The patch this binder covers is a stretch of helix ends and connecting loops, where a run of greasy side chains (leucine, valine, proline) sits among a few charged ones. The target is a helix-turn-helix domain-containing protein from Coriobacteriia, a fold best known for binding DNA. The binder is a nanobody. No laboratory test stands behind any of this: the structures and the binding outcomes are all computed.

Target: MSYQNLKAELKRAGATYSDVGELLGLSSNSVNLKINGRVPFTVPEAKAVQRKFCVDATLDYLFEDDAMGEQSMTRDSA

Starting nanobody: QVQLVESGGGLVQAGGSLRLSCAASGSISSFQMAGWYRQAPGKQRELVAAIISGGRIYYADSVKGRFTLSRDNAKNTVYLQMNSLKPEDTAVYYCNVEGDVAYWGQGTQVTVSS

Structure prediction before any mutation:
Amino acid sequence: MSYQNLKAELKRAGATYSDVGELLGLSSNSVNLKINGRVPFTVPEAKAVQRKFCVDATLDYLFEDDAMGEQSMTRDSA
Amino acid sequence: QVQLVESGGGLVQAGGSLRLSCAASGSISSFQMAGWYRQAPGKQRELVAAIISGGRIYYADSVKGRFTLSRDNAKNTVYLQMNSLKPEDTAVYYCNVEGDVAYWGQGTQVTVSS
């Protein structure tokens, strides 16, 4: 499970996983694991990332999982 | 509130072994993750090994095959068996449990001399 919206917003902001790691005090590999849902984000970590790199996106949007992301995408069947 | 106490660090020759222990003041099995980070001088904290909710175990590529993570839920204790130690394993090792918030131990120094 990965946070697709978070990845997209970090890319739009030009933030690397090394930049996120510097913010969180973690290696870029450890950040990679969190962003890909392999290990959890804590609430303070999620807030810090949002405030620093993703100011225009809500936490709910950034940390929407794949199941919610799939439900929020509507197929055009017409 | 959970308190974490690490033990088992120390000085060891390259090729040697150490076993780290982390005793928690509460249930570890209720957290999404329990494991160990390390921080070498001048570097950021790196996840070394973790037991994740669902029972998956993660190991960093640099320690796979040499380190073994285990957990004793009855004792609320997490162990890291470190074999075939190398000078690059020298770091402060931090016990960590995570859920809504993170709890960290104070750290235990591991020094591997050549």

Numbering simply runs along each chain as shown, so it won't match the usual antibody schemes. On the target, the loop from Gly37 to Thr42 gives the patch its middle, with Leu33 and Lys34 on one side, Val43, Pro44 and Glu45 on another, and Gly25, Leu26 and Ser27 further off. In the starting design, the binder's CDR1 residues Gln32 and Met33 lie against target Pro40, and Met33 also covers Val39. CDR2 Tyr58 hydrogen-bonds to Asn29 and rests on Leu33. In CDR3, Glu98 forms a salt bridge with Lys34, though target Glu45 is also close, and Asp100 shares a backbone-to-backbone hydrogen bond with Val43. Framework residues Tyr37, Gln44, Arg45 and Leu47 hold the Gly25 to Ser30 side.

Trial 1 changes methionine 33 to alanine in CDR1, plus valine 101 to glutamate and alanine 102 to serine in CDR3. For this trio, predicted binding to the target is lower, so the starting design stays the running best. Met33 was covering target Val39 and Pro40, while Val101 and Ala102 only grazed Thr42. The model gives no trustworthy pose for the variant, so its new contacts can't be read. One likely factor is that alanine is much smaller than methionine and covers less of that greasy pair, but the three mutations aren't separated.

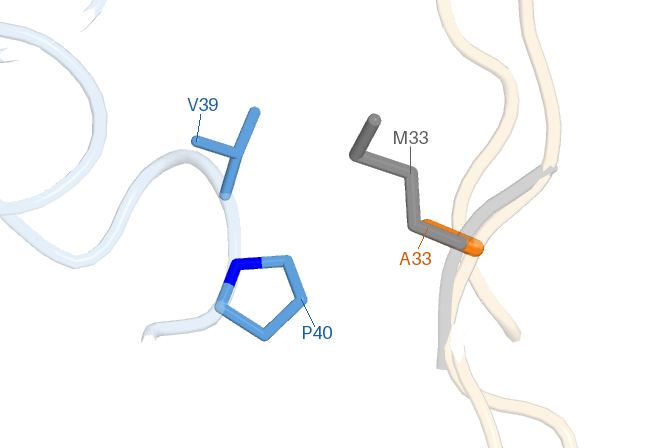
Methionine 33 to alanine, laid onto the earlier design's pose, with the old side chain in gray, the new one in orange and target residues Val39 and Pro40 in blue. Dashes in these pictures mark polar contacts in a single prediction; the discussion ignores those that don't recur across predictions.

Trial 2 changes isoleucine 52 to valine and tyrosine 58 to glutamine, both in CDR2, and valine 101 to arginine in CDR3. The predicted binding outcome for the set, with the running best as the point of comparison, is a gain, and all three are carried forward. Tyr58 had its hydrogen bond to target Asn29 and its contact with Leu33. Gln58 keeps Leu33, adds Arg38 and Val39, and hydrogen-bonds to Arg38. Val52 now sits firmly against Val39, while Arg101 finds no steady partner. The backbone bond between Asp100 and Val43 drops out. Glutamine's polar side chain probably suits Arg38, though credit belongs to the set as a whole.

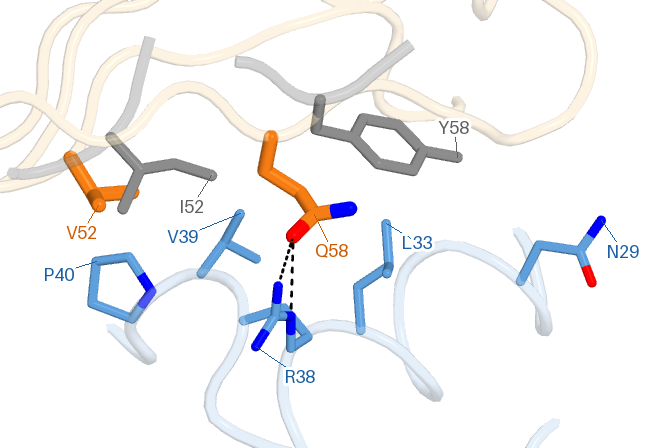
Tyrosine 58 to glutamine and isoleucine 52 to valine, with target residues Asn29, Leu33, Arg38, Val39 and Pro40.

Trial 3 is a single mutation in CDR3, aspartate 100 to isoleucine. Should it be adopted, the target is predicted to be held more tightly, and it becomes part of the running best. In the design it starts from, Asp100 has no steady contact. Ile100 regains the backbone-to-backbone hydrogen bond with target Val43 and lays its side chain against that same valine. The inference is simple: a greasy side chain suits a greasy neighbor better than a charged one does.

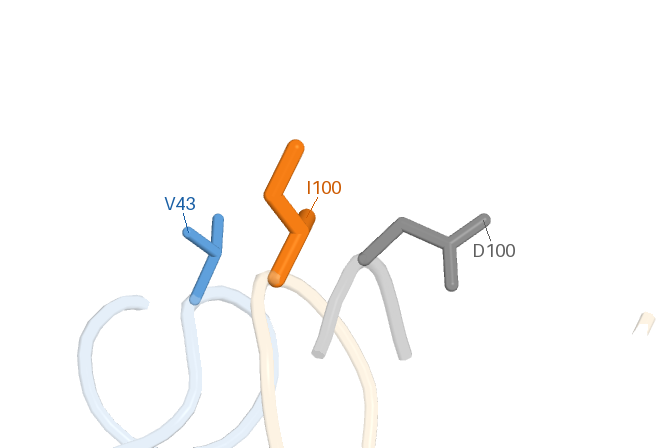
Aspartate 100 to isoleucine, with target residue Val43.

Trial 4 changes methionine 33 to valine in CDR1, alone. The model's verdict on this mutation is strongly reduced binding, and the running best keeps its methionine. Met33 covers target Val39 and Pro40, and the variant has no pose reliable enough to show what Val33 does instead. Valine is just as greasy but shorter, so a loss of reach is a fair guess in this background.

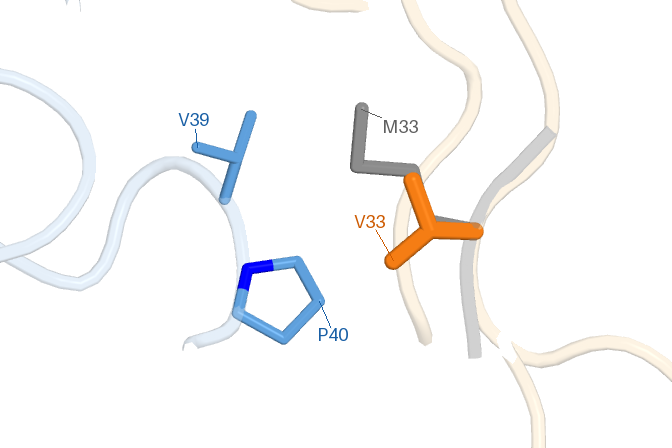
Methionine 33 to valine, laid onto the earlier design's pose, with target residues Val39 and Pro40.

Trial 5 changes glutamate 98 to asparagine in CDR3. So, the asparagine 98 variant versus the running best: the variant is predicted to bind far weaker, and it is dropped. Glu98 has its salt bridge to target Lys34 and also rests against Thr42, with the like charge of Glu45 close by. Asparagine is polar but uncharged, so it can't make that salt bridge, which probably outweighs any relief from Glu45. The variant's own pose is too uncertain to confirm this.

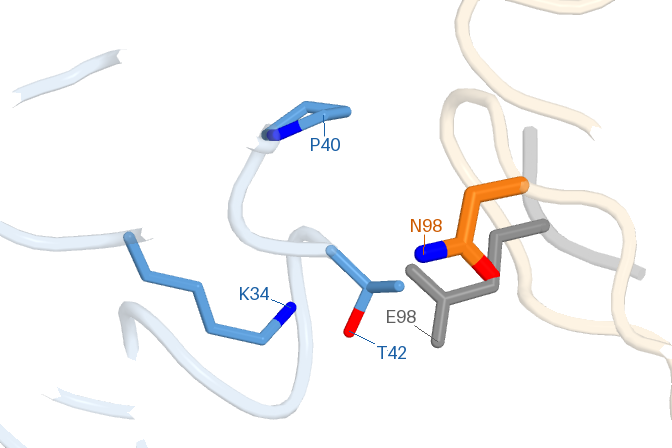
Glutamate 98 to asparagine, with target residues Lys34, Pro40 and Thr42.

Trial 6 combines three CDR1 mutations: glutamine 32 to asparagine, methionine 33 to valine and alanine 34 to valine. This triple form of the binder is predicted to grip the target less tightly, and it isn't kept. Gln32 gives up its place against Pro40, and Val33 holds Pro40 but not Val39. Residue 34 has no steady contact before or after. Nearby, Leu47 loses Leu33 and Arg56 loses its packing against Arg38. The shorter side chains at 32 and 33 plausibly cover less of the loop, but the shares can't be split.

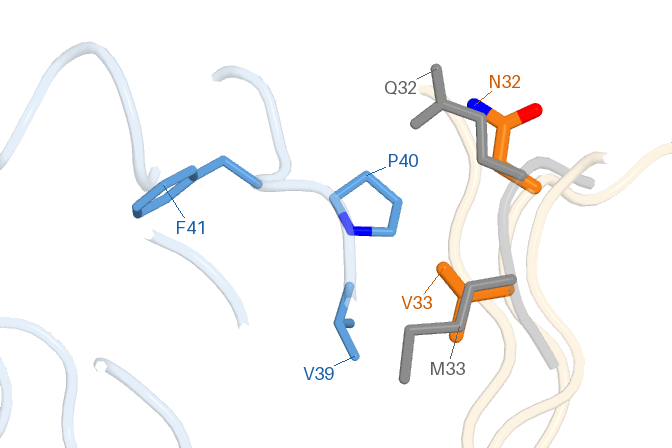
Methionine 33 to valine and glutamine 32 to asparagine, with target residues Val39, Pro40 and Phe41.

Trial 7 takes glutamine 32 to asparagine by itself. For this mutation, predicted binding to the target is lower, and Gln32 stays in the running best. Gln32 rests on target Pro40, whereas Asn32 only brushes it. The two side chains have the same chemistry, but asparagine is shorter, which likely accounts for the lost contact.

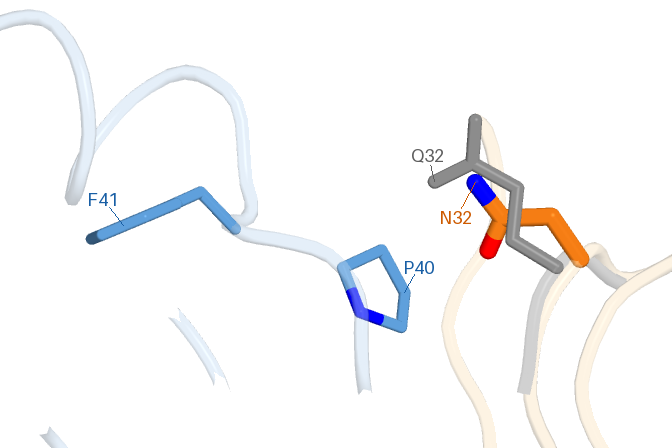
Glutamine 32 to asparagine, with target residues Pro40 and Phe41.

Trial 8 changes arginine 56 to lysine and glutamine 58 to valine in CDR2, and glycine 99 to serine in CDR3. The predicted binding outcome for the three, with the running best as the point of comparison, is a loss, so none is carried forward. Val58 still covers target Leu33, Arg38 and Val39. Arg56, however, uses its side chain to hydrogen-bond to the backbone of Arg38, and Lys56 loses that while keeping a positive charge near Arg38's own. That looks like the poorer half of the bargain, though Val52 also loses Val39 and the mutations came together.

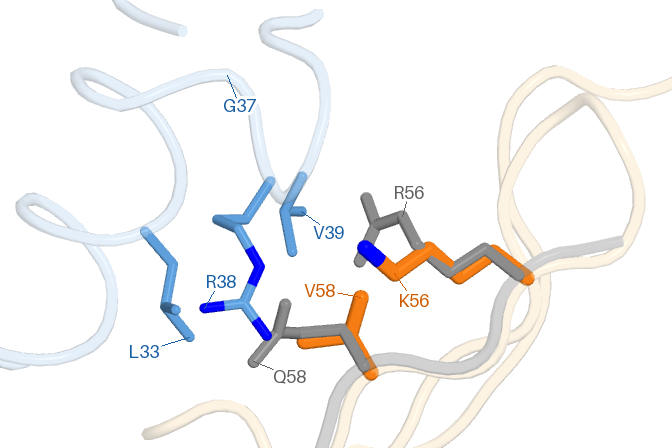
Glutamine 58 to valine and arginine 56 to lysine, with target residues Leu33, Gly37, Arg38 and Val39.

Trial 9 changes glutamine 32 to asparagine, glutamine 58 to tyrosine and isoleucine 100 to aspartate. Should these be adopted, the target is predicted to be held much more weakly, and the running best stands. The mutations touch Gln32's contact with Pro40, Gln58's with Leu33, Arg38 and Val39, and Ile100's with Val43. No dependable pose shows what replaces them. Putting a charge back beside greasy Val43 is a likely part of the cost, not a proven one.

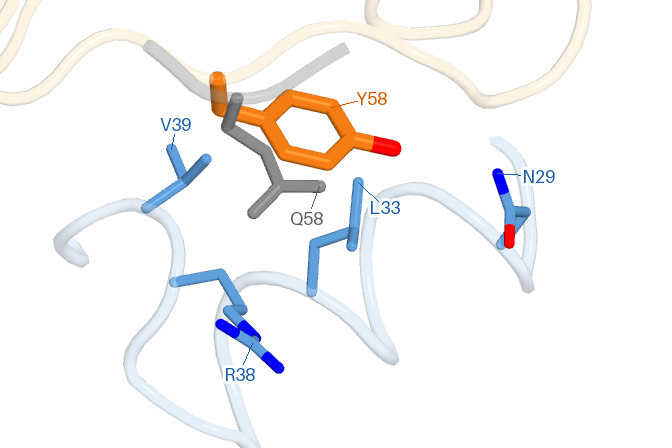
Glutamine 58 to tyrosine, with target residues Asn29, Leu33, Arg38 and Val39.

Trial 10 pairs glutamine 58 to tyrosine and isoleucine 100 to aspartate with glutamate 98 to arginine. The model's verdict on this trio is strongly reduced binding, and nothing is kept. Glu98 had been bridging to target Lys34. Arginine reverses the charge there, so attraction probably turns to repulsion, even with Glu45 nearby as a possible partner. The pose is unreliable, and the other two mutations may matter as much.

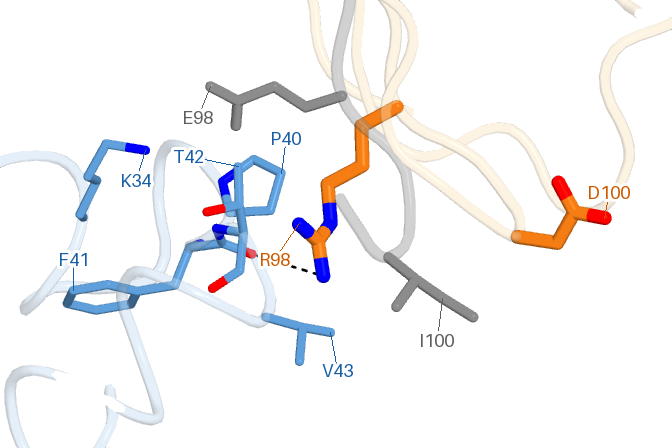
Glutamate 98 to arginine and isoleucine 100 to aspartate, with target residues Lys34, Pro40, Phe41, Thr42 and Val43.

Trial 11 changes alanine 50 to proline and arginine 56 to tryptophan in CDR2, and alanine 102 to tyrosine in CDR3. So, this variant versus the running best: the variant is predicted to bind far weaker, and it is set aside. Ala50 and Ala102 make only glancing contact, with target Val39 and Thr42 respectively, while Arg56 hydrogen-bonds to the backbone of Arg38. Tryptophan and tyrosine are much bulkier than what they replace at a closely fitted surface, so crowding is a reasonable suspicion. Without a trustworthy pose, it remains one.

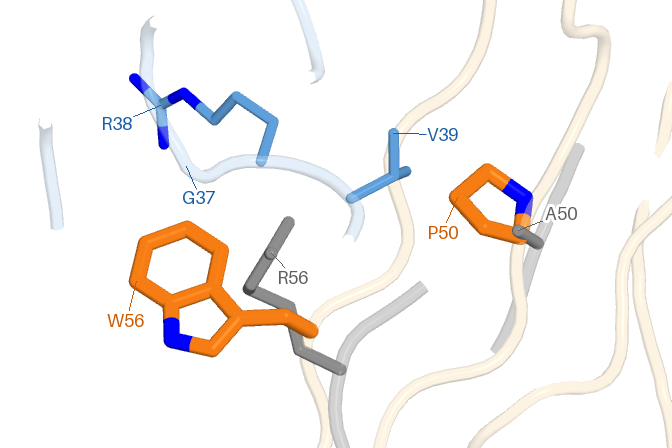
Arginine 56 to tryptophan and alanine 50 to proline, laid onto the earlier design's pose, with target residues Gly37, Arg38 and Val39.

Trial 12 changes methionine 33 to alanine, glutamine 58 to tyrosine and glutamate 98 to glutamine. This form of the binder is predicted to grip the target far less tightly, and the running best is unchanged. Met33's cover over Val39 and Pro40, Gln58's contacts around Arg38 and Glu98's salt bridge to Lys34 are all put at stake. Glutamine is nearly the size of glutamate, but it has no charge to offer Lys34, which probably hurts. The model can't place the variant well enough to divide the blame.

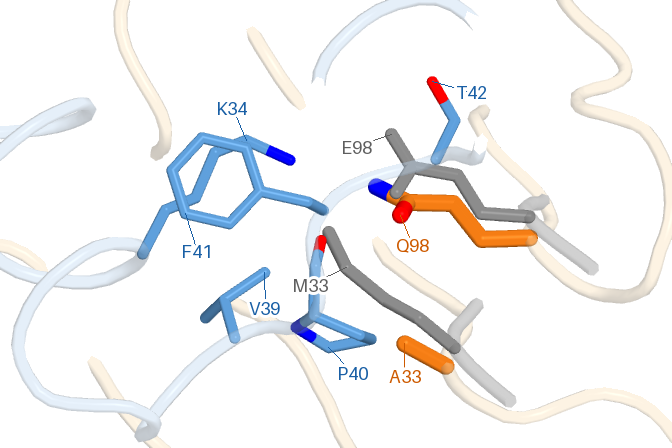
Glutamate 98 to glutamine and methionine 33 to alanine, with target residues Lys34, Val39, Pro40, Phe41 and Thr42.

Trial 13 changes valine 52 to isoleucine, glutamine 58 to tyrosine and isoleucine 100 to aspartate, which returns all three positions to their starting residues. For this set, predicted binding to the target is far lower, and the mutations are rejected. Val52 was covering target Val39, Gln58 was reaching Leu33, Arg38 and Val39, and Ile100 was on Val43. The new contacts can't be read with confidence. Still, tyrosine 58 in the starting design had no contact with Arg38 or Val39, so losing those is a plausible share of the drop.

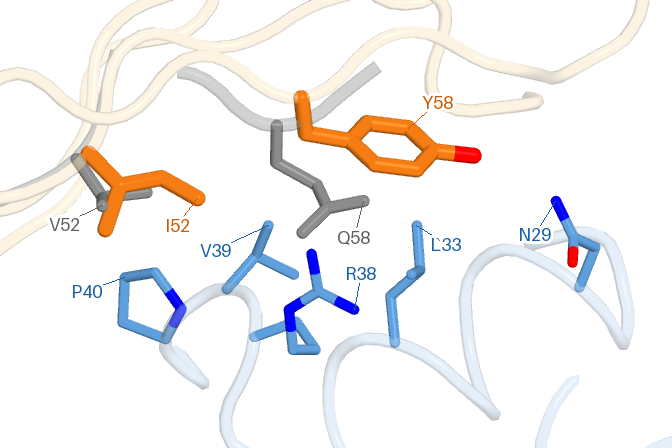
Glutamine 58 to tyrosine and valine 52 to isoleucine, with target residues Asn29, Leu33, Arg38, Val39 and Pro40.

Trial 14 places proline at three sites: alanine 50, isoleucine 100 and alanine 102. The predicted binding outcome for the three prolines, with the running best as the point of comparison, is a large loss, so they go no further. Ile100 matters most on paper, with its backbone hydrogen bond and its side chain both engaging target Val43. The two alanines only skim Val39 and Thr42. Proline is greasy too but smaller than isoleucine, so it may cover Val43 less well. No reliable pose is available to check.

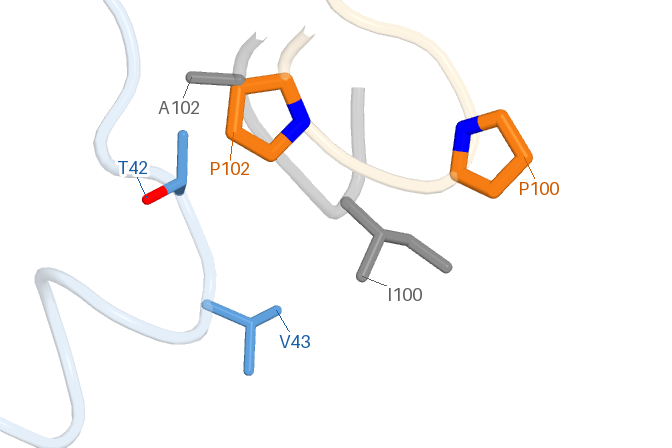
Isoleucine 100 to proline and alanine 102 to proline, laid onto the earlier design's pose, with target residues Thr42 and Val43.

Trial 15 tests alanine 34 to valine alone, in CDR1. Should it be adopted, the target is predicted to be held more weakly, and Ala34 stays. Neither residue has a steady contact with the target, so the contacts don't explain the result. An effect inside the binder, such as the larger side chain disturbing its neighbors, is possible but unseen.

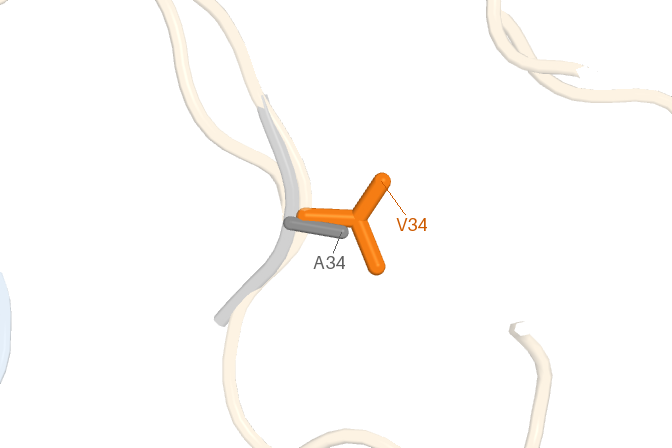
Alanine 34 to valine, with no target residue close enough to be drawn.

Trial 16 changes glutamate 98 to tyrosine, alone. The model's verdict on this mutation is strongly reduced binding, and Glu98 remains. The glutamate bridges to target Lys34 and rests on Thr42. Tyrosine brings a large aromatic ring but no negative charge, so the loss of that pairing is again the likeliest reason, though the variant's pose is too uncertain to show it.

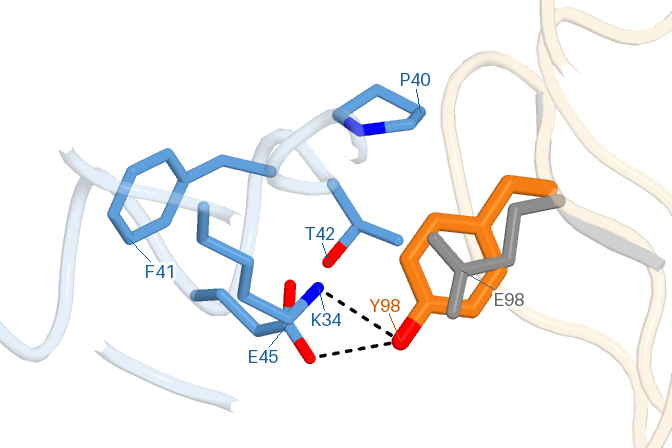
Glutamate 98 to tyrosine, with target residues Lys34, Pro40, Phe41, Thr42 and Glu45.

Trial 17 combines glutamine 32 to asparagine and methionine 33 to valine in CDR1 with glycine 99 to glutamate in CDR3. So, this variant versus the running best: the variant is predicted to bind tighter, and all three mutations are carried forward. The contacts don't explain why. Asn32 loses target Pro40, Val33 keeps Pro40 but gives up Val39, Val52 also leaves Val39, and Glu99 has no steady contact. The first two mutations each scored as losses alone, so the benefit seems to depend on the combination. Glu99 is the new ingredient, but no trial isolates it.

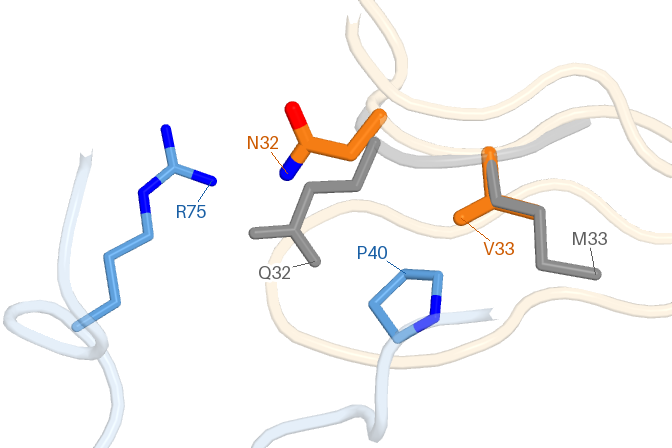
Methionine 33 to valine and glutamine 32 to asparagine, with the old binder laid onto the new pose and target residues Pro40 and Arg75.

Trial 18 changes glutamine 58 to tyrosine, glutamate 99 to glycine and isoleucine 100 to aspartate. This form of the binder is predicted to grip the target far less tightly, and the running best holds. Gln58 had been covering Leu33, Arg38 and Val39 and hydrogen-bonding to Arg38, and Ile100 had been engaging Val43. Glu99 had no steady contact to lose. Charged aspartate beside Val43 again looks unfavorable, but the pose is unreliable and the three effects are tangled.

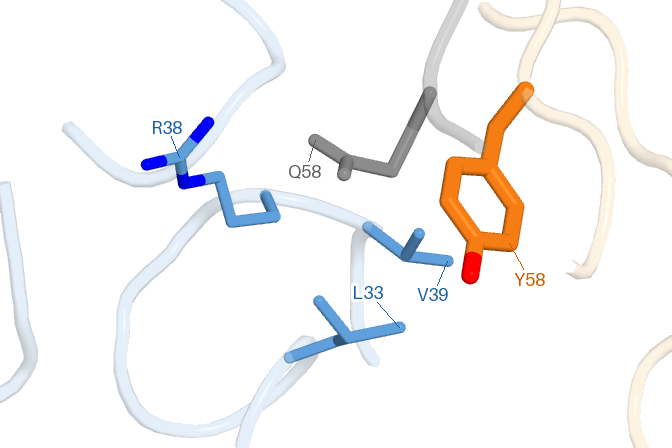
Glutamine 58 to tyrosine, with target residues Leu33, Arg38 and Val39.

The best design overall is therefore the one from trial 17, predicted to bind far better than the starting nanobody, with moderate confidence in its modelled interface.

Final nanobody: QVQLVESGGGLVQAGGSLRLSCAASGSISSFNVAGWYRQAPGKQRELVAAIVSGGRIQYADSVKGRFTLSRDNAKNTVYLQMNSLKPEDTAVYYCNVEEIRAYWGQGTQVTVSS

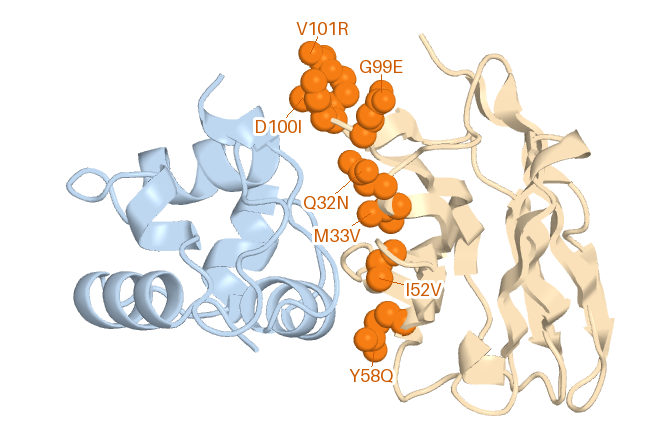
The whole final complex, with the target in pale blue, the binder in pale orange and the side chains that differ from the start as orange spheres.

As for what this target wants, the predictions favor a greasy side chain at binder position 100, facing target Val43. Aspartate to isoleucine there is a gain on its own, and every set that puts aspartate or proline back does far worse, though always with other mutations alongside. Position 98 favors glutamate. Asparagine and tyrosine each fail badly alone, and arginine and glutamine fail in company. A negative charge near Lys34 is the common thread, with the caveat that the final pose no longer shows a steady salt bridge, only contact with Thr42 and the like charge of Glu45.

In CDR2, glutamine 58 is favored for covering Leu33, Arg38 and Val39 while hydrogen-bonding to Arg38. Sets that restore tyrosine do far worse, but none tests it alone. Arginine 56 looks worth keeping for its side-chain hydrogen bond to the backbone of Arg38, since the sets with lysine or tryptophan both lose ground. Valine at 52 belongs to a winning set and touches the Val39 and Pro40 stretch, without separate proof of its worth. Arginine 101 comes from that same set and ends up against Pro44.

CDR1 calls for more caution. Positions 32 and 33 meet the Pro40 region, and there the best choice depends on context: asparagine and valine are losses singly, yet part of a gain alongside glutamate 99. It makes sense to test those three together and separately. Alanine 34 is best left small. The predictions also advise against proline at 50, 100 or 102 and bulky aromatics at 56 or 102, though those warnings rest on mutations made in groups.